# Mutating a nanobody against heat shock protein 15

The target is bacterial heat shock protein 15.

Target sequence: MSTSEITDDNETRIDKWLWAARFFKTRSLAAAAVKGGKVRVNGDRAKPSRLVKILDQLYIKRGDFSFDISIIAIAEKRVSARQAKLLYTETDKSIRQREKLTETIRIERKAAAQYGGRPDKQGRRNLMKLQGKV

Starting nanobody, numbered sequentially along the chain: QVQLVESGGGLVQVGGSLRLSCVVSGSIDRVYLTGWYRQAPGKRREMVADIFGDGFKRYAGSVKGRFTISRDNAKKTSYLQMNNVKPEDTGVYYCRLISNDLYWGQGTQVTVSS

Structure prediction before any mutation:
């Protein structure tokens, strides 16, 4: 018997939530991403077991892309892609920055295909610096 | 200032029906989620039903098929229709709203008697 368990419905492990919200295909992948520093909670690094709650701010890096989101709902099991988008809200800035990067990569790949080359990691970093990233 | 006011609680006989209401006052930008929670003495607070901004609903397994959540956006009100109530449904029912912040109502008592 514990009143602290009253909040269990409003909190869950970050690795479970990331998997439930479909940011990662498996819970093991979500845990690895958290352990590897790809996920921040309210600005801080976290362990995979870190409890998260409604309105926590998450920064999630997935490959070259990032997501800046607020948790809206807790889920204990993996949900459909449509339902997953109900579990959080993403800032307009985060969406726009990801869209800019996608377009930049598309342009670089089109140019590389035309001239027989493709941008390397350094080229992507330089372009991100020009766009005000990192 | 945002306030949530529950009403409609009270005494109801087993198998009966009761409708809870939650009126939102004050100014809020966007409602992402409205829900109903309940707590019996000595037990943890549990989710009963949620309704999301787009109208999607989810229910606790113990109430699915008996309870219905709905809303009237013009009245800034959500409802929990409780049908075929059981003794296990006894408790304090709380309205919860998620917007720019998390808001709770004060709770309304529901008591199911035989």

All structures and binding changes here come from a computational model's assessment of each variant's interface, and none is measured.

## Y32H

Evaluating Y32H suggests poorer binding to the target. In the nanobody's CDR1, Y32 rests against the target's loop residue I72 and strand residue T89. Histidine keeps the I72 contact but loses T89, so its smaller, more polar ring probably cannot span both. The starting design remains the parent sequence.

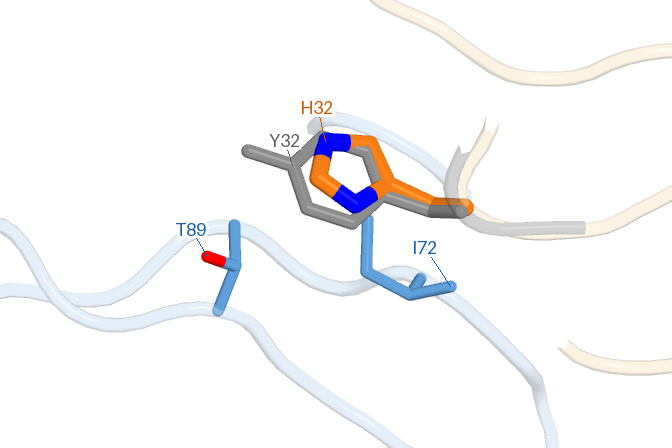
Y32H beside target I72 and T89, with the old side chain in gray, the new one in orange and target residues in blue. Throughout, dashed lines are the polar contacts of just the one model drawn; the discussion ignores those that don't recur across predictions.

## Y32W/L102F

Bearing Y32W/L102F, the nanobody is predicted to bind less strongly. In the parent sequence, Y32 lies against target I72 and T89, and L102 in CDR3 meets target I54. The mutant has no reliable modelled placement, so its contacts cannot be read. Both replacements are bulkier and may crowd the interface, but either could be responsible.

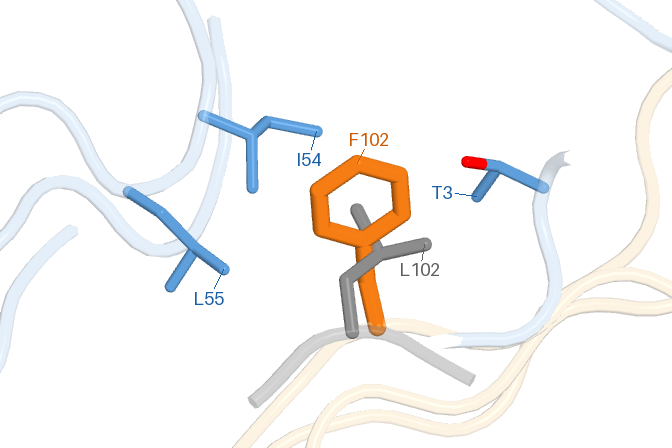
L102F with target T3, I54 and L55.

## R96Y/S99N

The R96Y/S99N mutant is expected to be a weaker binder than the parent sequence. In CDR3, R96 only grazes target N10 and I54, and S99 grazes target L55. Neither replacement holds a steady contact, and the nanobody shifts. Its framework residues R44 and R45 pick up target D9, through packing and a backbone hydrogen bond respectively, while its I98 leaves target L55. Even peripheral residues may therefore help set how the nanobody sits.

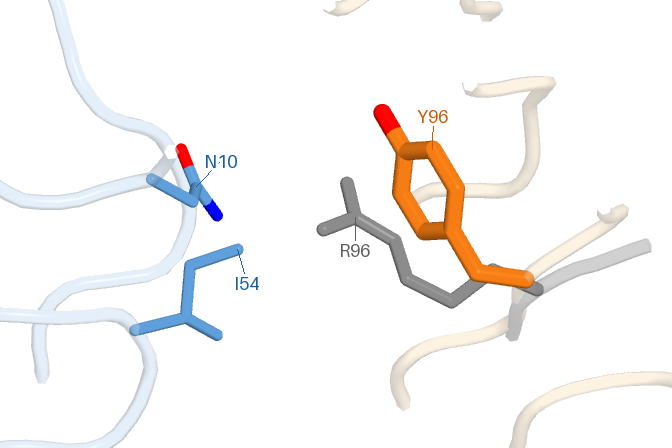
R96Y with target N10 and I54.

## D29S/N100E

Modelling D29S/N100E suggests essentially unchanged binding. Position 29 in CDR1 has no consistent target contact as either aspartate or serine, and position 100 in CDR3 only brushes target L55 as either asparagine or glutamate. Both seem to lie far enough out to tolerate these changes in charge. Neither mutation is kept.

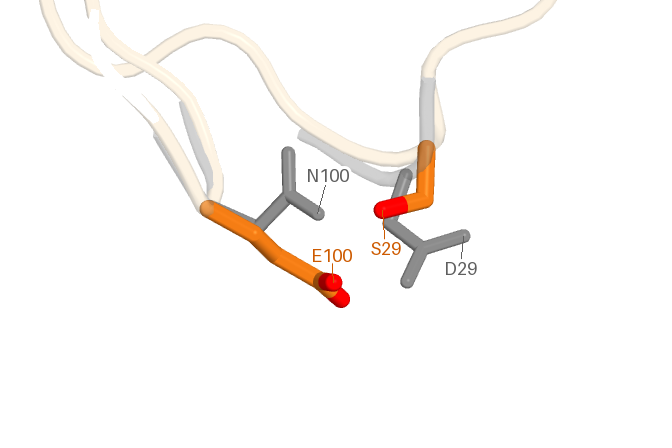
N100E and D29S, with no target residue near enough to be drawn.

## I98L

With I98L, the nanobody is predicted to bind less strongly. I98 in CDR3 sits on a hydrophobic patch formed by target I54, L55 and I72. Leucine retains L55 and I72 but loses I54. The two side chains are the same size, so shape is the likely cause: isoleucine branches at the beta carbon, next to the backbone, whereas leucine branches one carbon farther out.

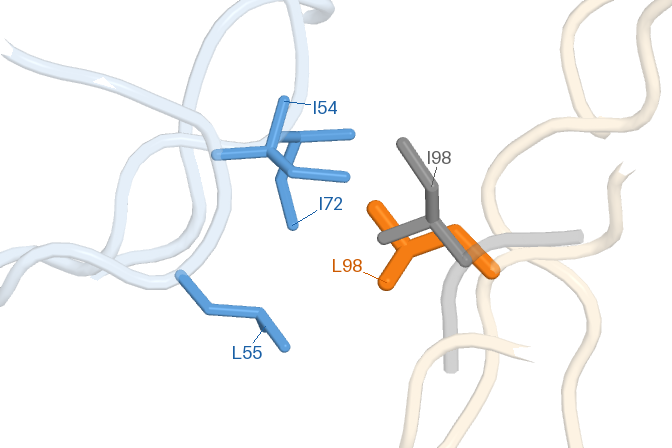
I98L with target I54, L55 and I72.

## L33Q/L102M

The L33Q/L102M mutant is predicted to bind about as well as the parent sequence. L33 in CDR1 packs against target I72, whereas the polar glutamine only skims I72 and A73. Flexible, nonpolar M102 preserves the leucine's contact with target I54. Elsewhere, nanobody R44 gains target D9 and nanobody I98 loses target L55. These gains and losses may cancel, and the parent sequence stays as it is.

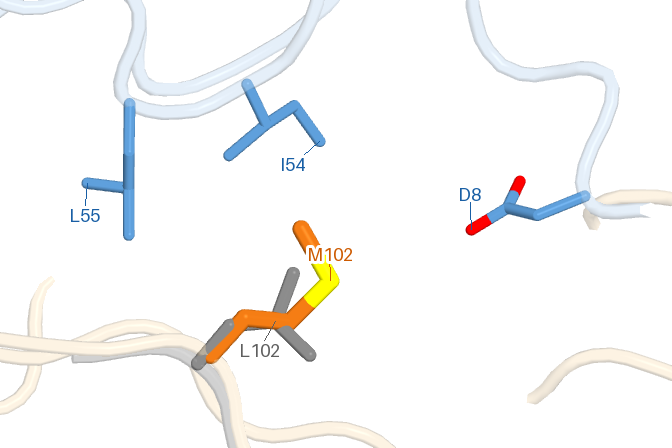
L102M with target D8, I54 and L55.

## F56L/R58K

Assessing F56L/R58K suggests much poorer binding. In CDR2, F56 lies against Q83 and L86 on a target helix, and R58 hydrogen bonds to the backbone of target I74. The model cannot place the mutant with confidence. Leucine lacks the broad aromatic face, and lysine lacks arginine's reach and fan of hydrogen bond donors, so two conservative-looking mutations may disturb two anchors at once. Their separate effects are unknown.

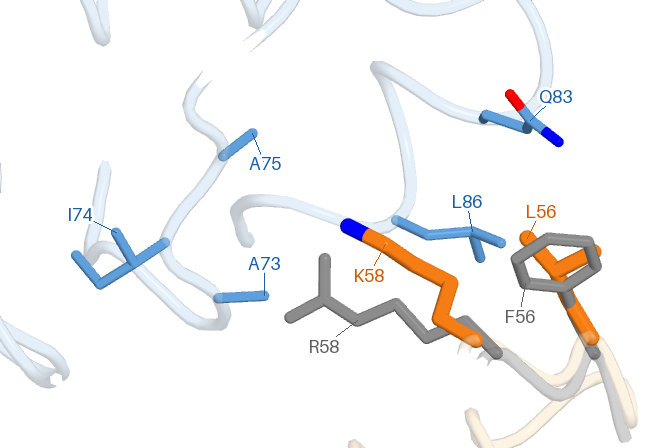
F56L and R58K with target A73, I74, A75, Q83 and L86.

## L33I

Carrying L33I, the nanobody is expected to bind less strongly. L33 packs against target I72, but the isoleucine mutant has no dependable pose to compare. Glutamine was tolerated here alongside L102M, so hydrophobicity alone is a poor explanation. Branching next to the backbone may fit this spot badly.

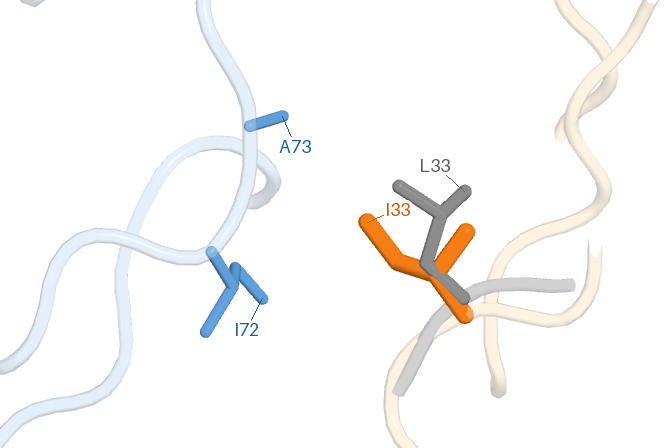
L33I with target I72 and A73.

## D54R/R96Y

The D54R/R96Y mutant is predicted to be a far weaker binder than the parent sequence. D54 in CDR2 rests against target L86, and R96 lightly touches target N10 and I54. No trustworthy pose emerges for the mutant. A long, positive arginine could sit poorly near target R82, but R96Y also appeared in an earlier weaker mutant, so the loss cannot be assigned to D54R alone.

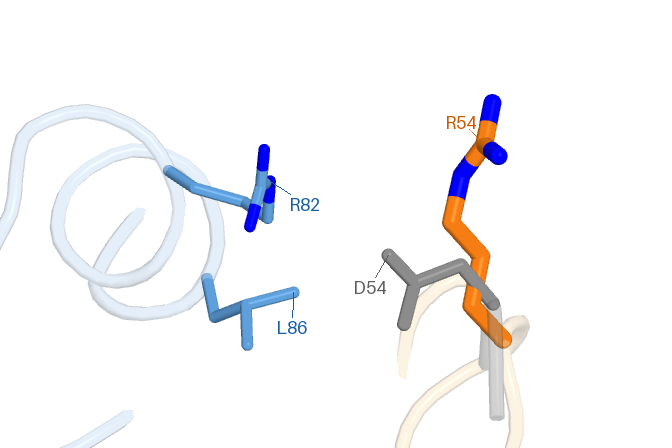
D54R with target R82 and L86.

## D101H

Evaluating D101H suggests better binding to the target. This CDR3 position only brushes target L55, before and after the mutation, so the contacts do not explain the gain. Removing a negative charge beside a hydrophobic patch is one possibility. The mutant becomes the parent sequence.

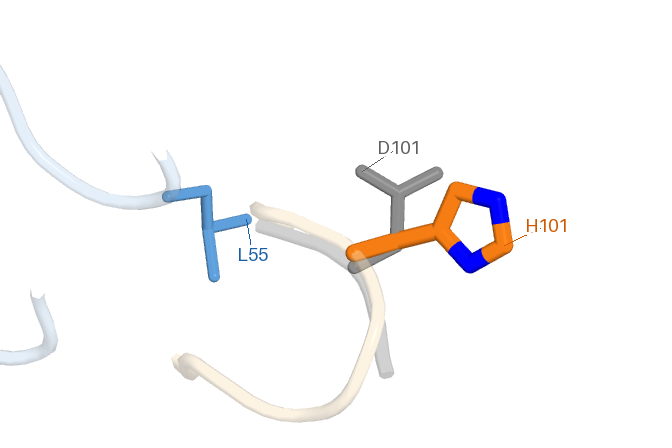
D101H with target L55.

## D54N/R96K

Bearing D54N/R96K, the nanobody is predicted to bind more strongly. N54 packs against target L86 as the aspartate did. K96 still grazes target I54 but no longer N10, and nanobody R44 loses a contact with target T7. No new contact accounts for the improvement. A neutral side chain of similar size may be easier to hold against leucine, although neither mutation is tested alone. Both join D101H in the parent sequence.

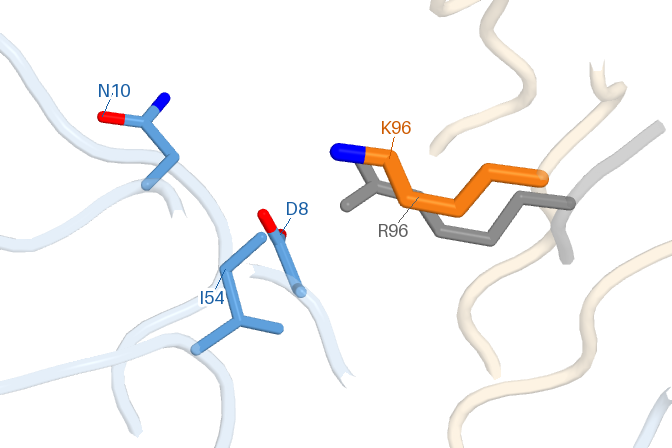
R96K with target D8, N10 and I54.

## R58S/S99V

The R58S/S99V mutant is expected to be a far weaker binder than the parent sequence. R58 hydrogen bonds to the backbone of target I74, while S99 only skims target L55. The mutant's placement is too uncertain to give contacts. Serine is probably too short to replace the arginine's bond. Both mutants that remove R58 fare very poorly, which points to its importance, though each carries a second mutation.

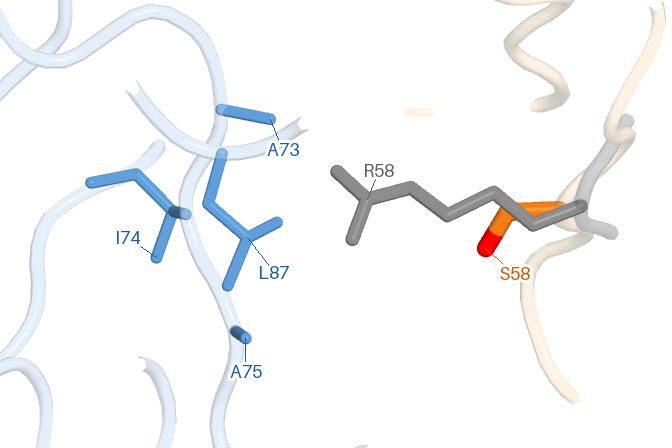
R58S with target A73, I74, A75 and L87.

## Y32T/F56I

Modelling Y32T/F56I suggests much poorer binding. T32 loses the tyrosine's contact with target T89 and only just reaches I72. I56 keeps target L86 but loses Q83. Each aromatic ring bridged two target residues, and these shorter, branched side chains appear unable to cover the same surface. How the loss divides between them is unresolved.

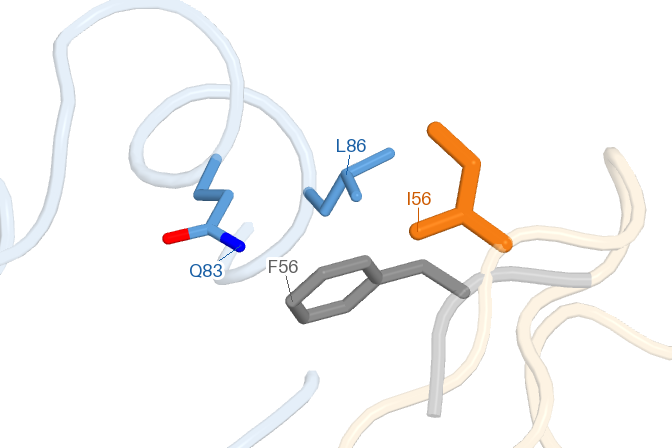
F56I with target Q83 and L86.

## K57T/I98V

With K57T/I98V, the nanobody is predicted to bind more strongly. Position 57 in CDR2 has no steady target contact either way. V98 gives up target L55 but keeps I54 and I72, and the nanobody's framework residue M47 gains a backbone hydrogen bond to target D9. Valine shares isoleucine's beta branch and retains the I54 contact that leucine lost, so I54 may matter more than L55. K57T could also contribute, and both mutations enter the parent sequence.

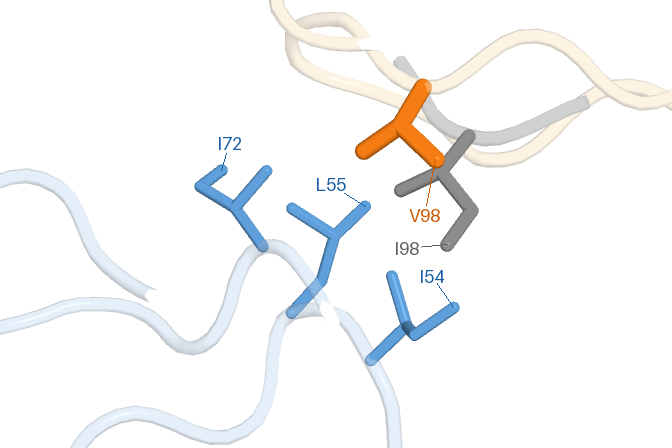
I98V with target I54, L55 and I72.

## F56S

The F56S mutant is predicted to be a weaker binder than the parent sequence. Where phenylalanine covers target Q83 and L86, serine makes only a glancing contact with L86. The hydrogen bond from nanobody M47 to target D9 also disappears. This single mutation isolates the value of F56 and agrees with the double mutants containing leucine or isoleucine here: the helix seems to need a broad ring. F56 is retained.

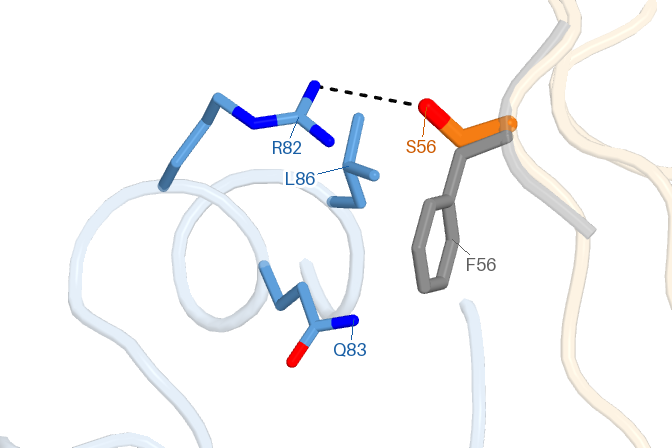
F56S with target R82, Q83 and L86.

## The final design and what the target favors

The best design is D54N/K57T/R96K/I98V/D101H. It has a confidently modelled interface and is predicted to bind far better than the starting nanobody.

Final sequence: QVQLVESGGGLVQVGGSLRLSCVVSGSIDRVYLTGWYRQAPGKRREMVADIFGNGFTRYAGSVKGRFTISRDNAKKTSYLQMNNVKPEDTGVYYCKLVSNHLYWGQGTQVTVSS

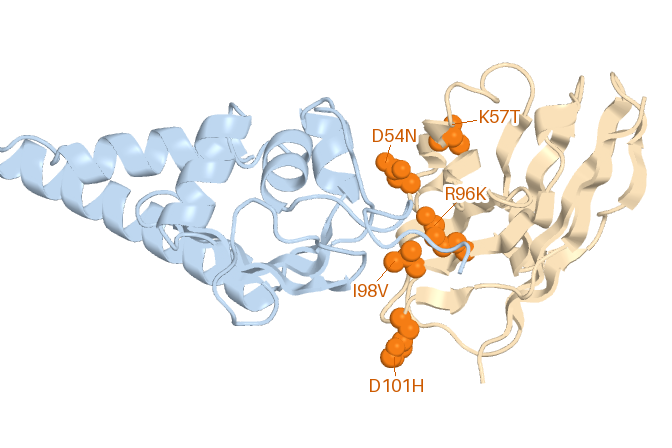
The final complex, with the target in pale blue, the nanobody in pale orange and side chains that differ from the start as orange spheres.

The predictions favor aromatic cover of the target's helix, with nanobody F56 on Q83 and L86 and the unmutated F52 on A73 and L86. Beside them, they favor the small, neutral N54 against target L86 and the long R58 reaching the backbone of target I74, although the evidence for both comes from paired mutations.

Target I72 gathers nanobody Y32, L33 and V98. Tyrosine is favored at 32, where it also reaches target T89, leucine over isoleucine at 33, and a beta-branched hydrophobic residue at 98 that keeps hold of target I54. Nearby, histidine is preferred to aspartate at 101. The framework completes the modelled interface through positions that were never mutated: Y37 packs against target D9 and N10 and hydrogen bonds to N10, W104 lies against N10, and M47 makes its backbone hydrogen bond to D9.

The predictions argue against shrinking the rings at nanobody positions 32 and 56 or swapping leucine and isoleucine at 33 and 98. Less certainly, they disfavor replacing R58, placing arginine at 54 or tyrosine at 96, and enlarging 32 and 102 together.